Side-chain substitutions in a minibinder against a bacterial DUF3175 domain-containing protein

Target, the DUF3175 domain-containing protein: MLDIEPDIFKSDDPEAVAASLKRSAERSRRRKGTPFQSAMSMLNFYVNRAGRNLPKSRRATLERAKRKLREAFGRKP

Starting binder, 80 residues: YSAEEFAEYLRKNIKAFVREYMAIKEKHRGALSSFELVEIDEGIFARVARMLPGPSNEEYDAVFEEFLDLFHEELEKQEQ

In silico complex, binder last:
């Protein structure tokens, strides 16, 4: 389980979102998957579960954050 | 088996994974916080991650991401 600050998902900067999730995943002692899997799971959870009514611009920012997270871990965007 | 074969397995069984989530969630009393919901999700997702046939790589991570999307799509259908 990652220690996530709710305010990071309110950021307008996709790279900041991805960097925060990466740090949280890499520092977690309770993480159950790889750092990438844990960070992506959390971002996916917020977008799909907590953010069902998000404004289109917020959703777009968070979708861009997924690409930035892949890049941060050396995956294709 | 291949990453593609694993992806097909996950697609065929997505409803079962969602039913597992719902069964675990139902055992809790009262409303669950977002933290508690994430813990249930991570338990299931970690099990799926452990079914991958080798070390994490780009193909397996892509299959894992597809699974996450399918899981949440199916869960939304069942909650409606």

The binder meets the target mainly through helices 2 and 3. On helix 2, binder L37, V38 and D41 gather around target F45. Helix 3 runs past target F36, Q37, M40, N44 and N48, and its acidic side chains pair with target R52, R70 and R75. All structures and binding effects described here are computed, and experiments would be needed to confirm them.

1. Y60E scores below the starting design. Binder Y60, on helix 3, has no stable contact with the target, and the glutamate variant cannot be placed reliably, so contacts offer no explanation. The starting design is retained.

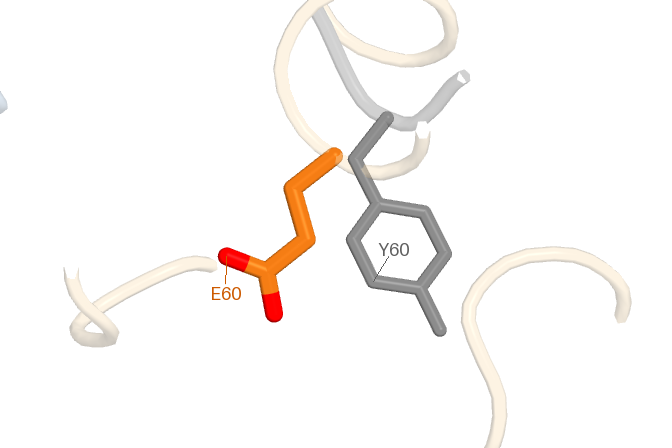
Y60E, with the old side chain in gray and the new one in orange; target residues, blue in other close-ups, are too distant to be drawn. These views use one predicted model apiece and draw its polar contacts as dashes; the description keeps to bonds found in a majority of the models.

2. D41I/F64H is predicted to strengthen binding greatly. On helix 2, isoleucine gives up the aspartate's salt bridge to target R49 but still lies against target F45. On helix 3, histidine keeps the phenylalanine's contact with target Q37. The binder shifts, gaining contacts with target R31, S41 and M42 and losing some with K32 and R49. A hydrocarbon beside an aromatic ring and a polar ring beside an amide are plausibly better matches, though neither substitution can be credited alone. Both are carried forward.

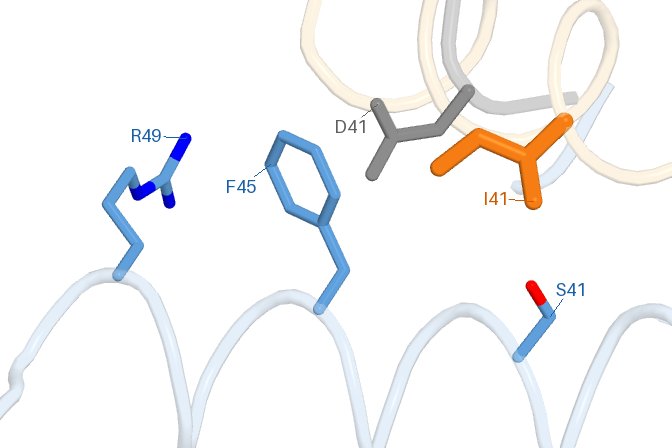
D41I with target S41, F45 and R49.

3. F35G is inferior by the score to the best design so far. Binder F35, on helix 2, rests against target M1, L2, I4 and M42, whereas glycine only grazes M1. Binder E39 also loses its hydrogen bond to target S38. In this background, the lost contacts apparently go uncompensated, and F35 stays.

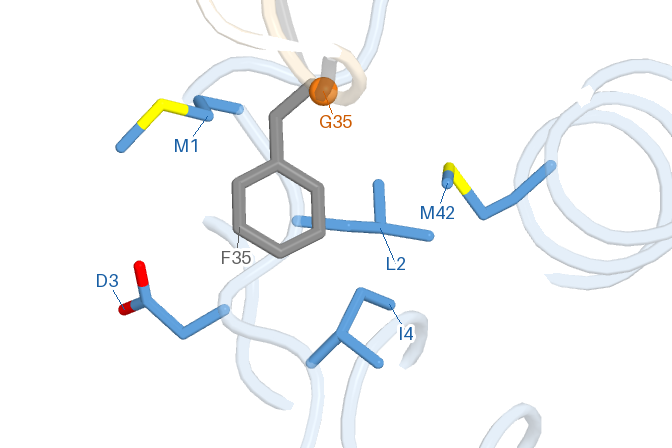
F35G with target M1, L2, D3, I4 and M42.

4. D61F scores far below the best design so far. The aspartate on helix 3 contacts target F36 and forms a salt bridge with target R75. Phenylalanine cannot pair with a charge in that way, and it meets target F45 in a different binding arrangement. This suggests that D61, which is kept, helps orient the binder.

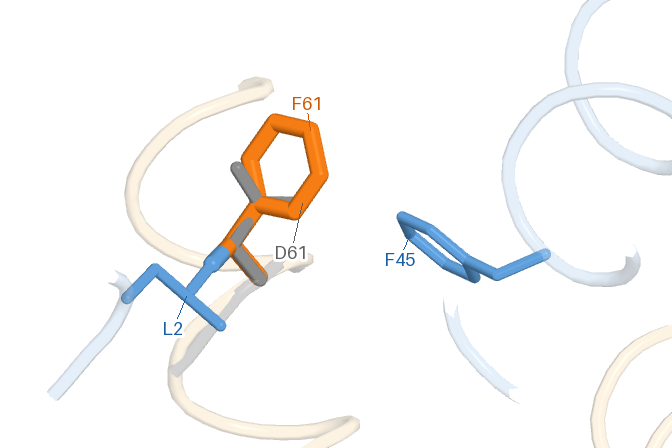
D61F with target L2 and F45, the old binder superimposed on the new pose.

5. V38L is predicted to weaken binding sharply. Binder V38, on helix 2, fits among target S41, M42 and F45, and with leucine the model finds no dependable placement for the binder. The space may suit a short, beta-branched side chain better than a longer one. Valine remains.

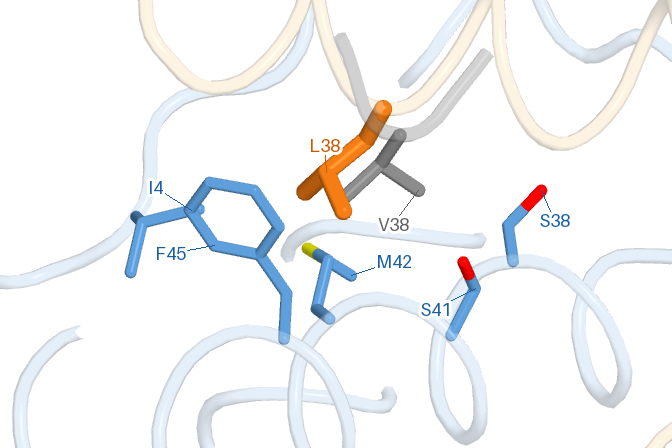
V38L with target I4, S38, S41, M42 and F45.

6. A46I leaves the score essentially unchanged. The alanine on helix 2 hardly reaches target K32, while isoleucine packs against it. Added contact need not bring a benefit, perhaps because a flexible lysine makes a poor hydrophobic partner. The substitution is not adopted.

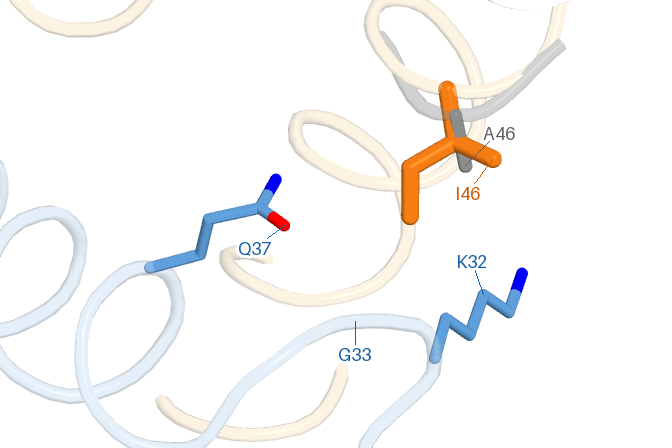
A46I with target K32, G33 and Q37.

7. F35M/I41H is far inferior by the score. Methionine keeps only target M42 among the phenylalanine's partners, and histidine merely brushes target S41 and F45, although binder H64 gains a hydrogen bond to S41. Loss of the isoleucine's nonpolar packing against F45 is a plausible cost, but the two effects cannot be separated. Both substitutions are dropped.

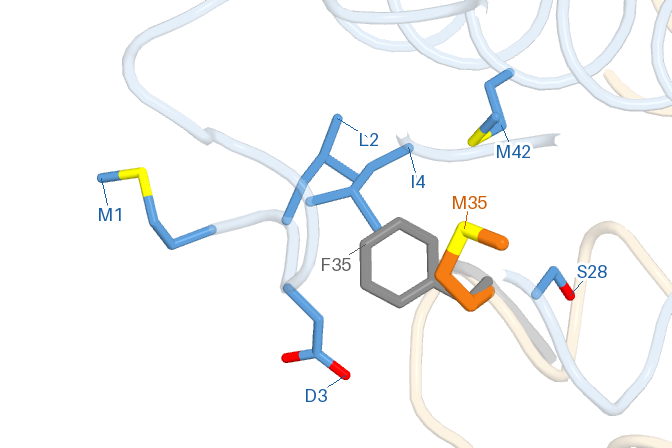
F35M with target M1, L2, D3, I4, S28 and M42.

8. F35G/H72I scores far below the best design so far. Glycine makes only faint contact with target L2 and M42. On helix 3, isoleucine keeps the histidine's contact with target N48 but exchanges F45 for N44. Binder E39 loses hydrogen bonds to target K32 and S38, and binder E65 leaves target M40, while binder H64 gains a hydrogen bond to target S41. The drop exceeds that of F35G alone, suggesting an added cost from H72I. Neither is kept.

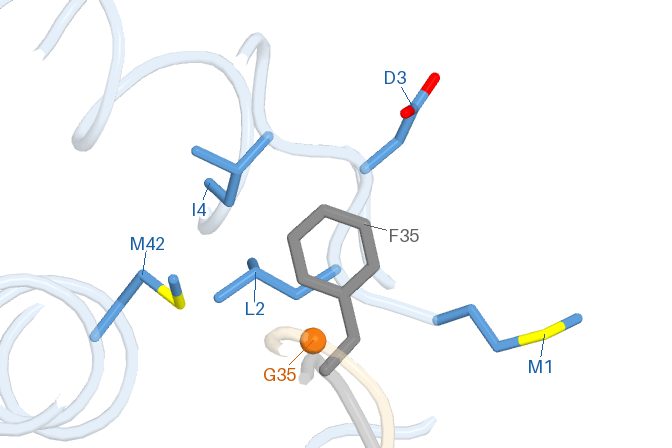
The F35G site of F35G/H72I, with target M1, L2, D3, I4 and M42.

9. E39M is predicted to weaken binding. The glutamate on helix 2 lies against target R31 and hydrogen-bonds to target S38 and the backbone of K32. Methionine only skims target R30, R31 and K32. A new contact between binder E42 and target K32 seems insufficient to replace these polar interactions, and E39 stays.

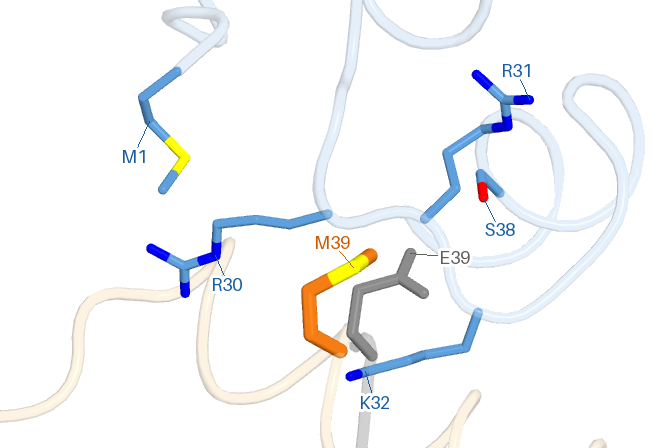
E39M with target M1, R30, R31, K32 and S38.

10. Y60E, now on the D41I/F64H background, is superior by the score. Where tyrosine has no lasting partner, glutamate hydrogen-bonds to target Q37, and neighboring binder D61 gains a hydrogen bond to the same residue. Carboxylates are good acceptors for a glutamine amide. The contrast with design 1 suggests that the benefit depends on the shifted pose or on nearby binder H64. Y60E joins the best design so far.

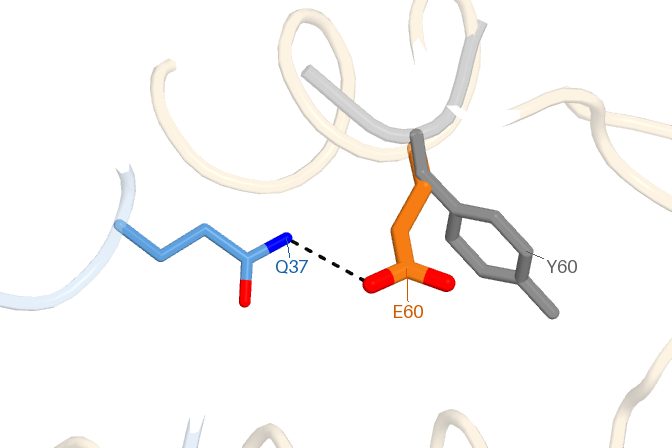
Y60E with target Q37.

11. S33A/E79D scores about level with the best design so far. Binder loop position 33 loses a marginal contact with target M1, and the shorter acid on helix 3 loses the salt bridge that E79 now makes to target R49. Elsewhere, packing gained at target K32 and R75 may offset these losses and another at target I4. The pair is not carried forward.

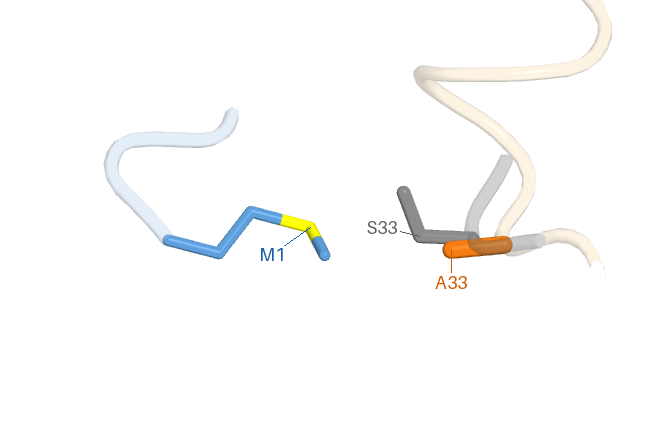
S33A with target M1.

12. F35G, with E60 now present, scores above the best design so far. The ring's packing against target M1, L2, I4 and M42 dwindles to light contact with M1 and M42. This time, however, binder E39 settles against target M1 and hydrogen-bonds to its backbone, and binder E58 reaches target R75. Removing the ring may let the target's N-terminus approach E39, though the contacts do not show why this depends on E60. G35 is kept.

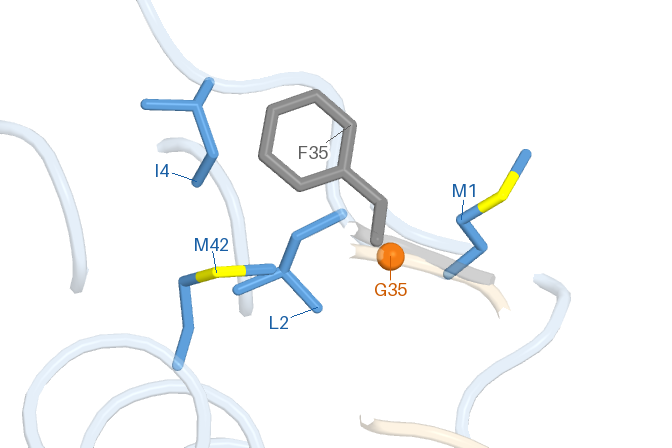
F35G with target M1, L2, I4 and M42.

13. V38L/E60N is predicted to weaken binding substantially. Leucine touches the same target residues as valine (S41, M42 and F45), while the shorter, neutral asparagine loses the hydrogen bond to target Q37. Binder E39 and E58 also part from target M1 and R75, respectively. Design 5 suggests that leucine contributes to the loss, but both substitutions may matter. Neither is retained.

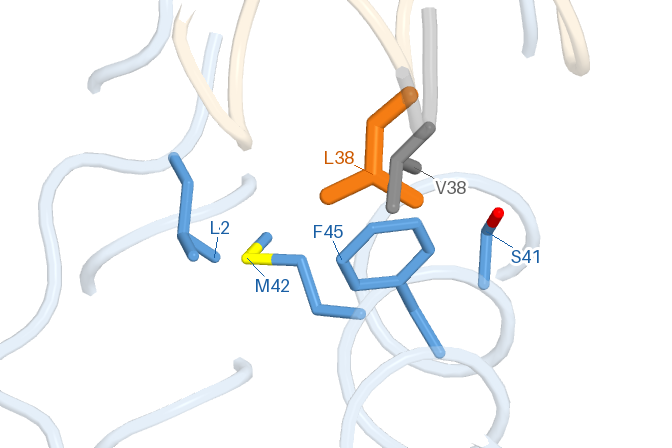
V38L with target L2, S41, M42 and F45.

14. L52F makes no appreciable difference to the score. Neither side chain at this binder loop position engages the target consistently, which fits the neutral result. Leucine stays.

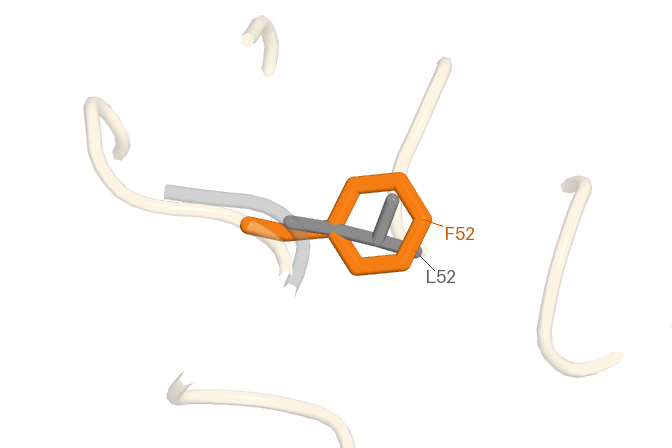
L52F, with no target residue near enough to be drawn.

15. E60A is inferior by the score. Alanine's methyl group cannot hydrogen-bond to target Q37, and binder D61 loses its bond to Q37 too. The hydrogen bond from binder E39 to target M1 and the contact of binder E58 with target R75 also disappear. This single substitution supports the inference that the glutamate itself helps, beyond the removal of tyrosine. E60 remains.

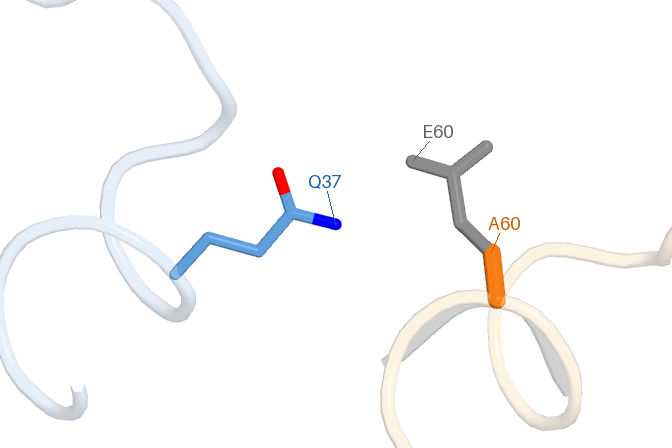
E60A with target Q37.

16. N57W/D61Q scores far below the best design so far. On helix 3, N57 lies at the edge of target R75, while D61 contacts target F36, hydrogen-bonds to Q37 and pairs with R75. The variant docks differently, with tryptophan against target M42, F45, Y46 and R49, and glutamine against F45. As in design 4, losing the charge may release an anchor, although the tryptophan could also draw the binder toward the hydrophobic patch. The pair is discarded.

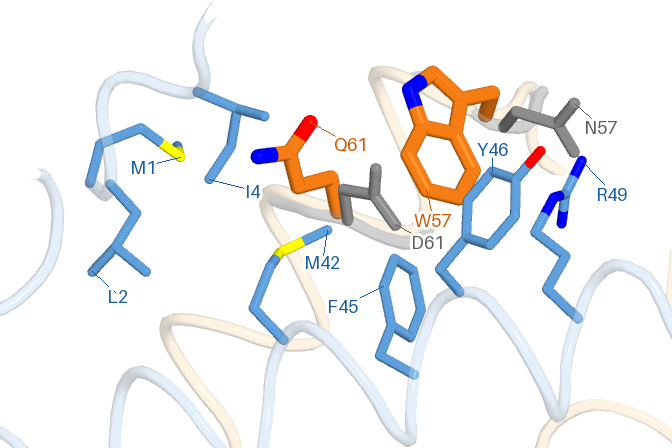
N57W/D61Q with target M1, L2, I4, M42, F45, Y46 and R49, the old binder superimposed on the new pose.

17. S34E is on a par with the best design so far. On helix 2, glutamate keeps the serine's contact with target F45 and adds packing and a salt bridge with target R49, while binder F45 gains contact with target Q37. The cost of desolvating the charges may cancel their attraction. Serine is retained.

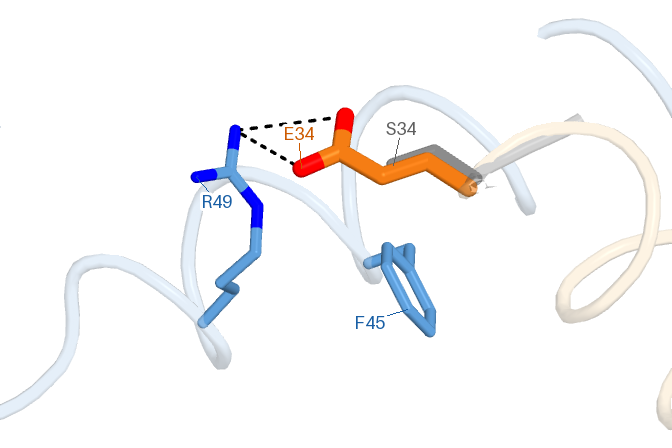
S34E with target F45 and R49.

The best design overall is design 12, which carries F35G/D41I/Y60E/F64H and scores far above the start: YSAEEFAEYLRKNIKAFVREYMAIKEKHRGALSSGELVEIIEGIFARVARMLPGPSNEEEDAVHEEFLDLFHEELEKQEQ

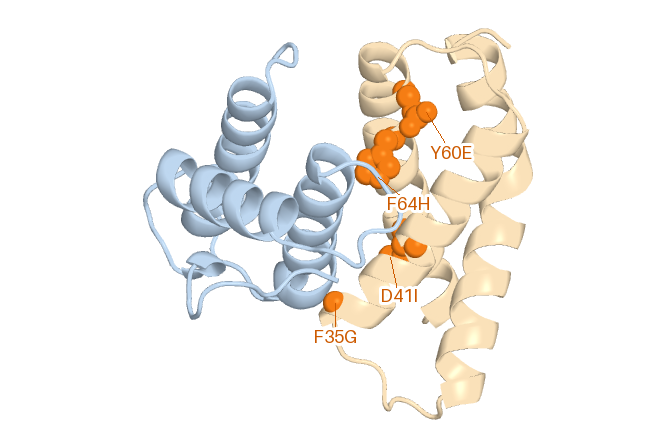
The final complex, with the target in pale blue, the binder in pale orange and the side chains that differ from the start as orange spheres.

On binder helix 2, the predictions favor nonpolar side chains around target F45: L37, a compact V38, and I41, whose benefit is seen only together with H64 against target Q37. Binder position 39 favors a hydrogen-bonding glutamate over methionine. Glycine at binder position 35 is favored only once E60 is present, and E60 only after D41I/F64H.

On helix 3, the favored face is largely acidic. Binder E60 and D61 share target Q37, while binder D61, E65 and E76 pair with target R75, R70 and R52, respectively. Binder L68 covers target M40, S41 and N44, and binder H72 lies against target F45 and N48. The predictions argue against leucine at binder position 38, against removing the carboxylates at 39, 60 or 61, and against the combinations containing I41H or H72I. Extra contacts from binder positions 34 and 46 bring no predicted gain.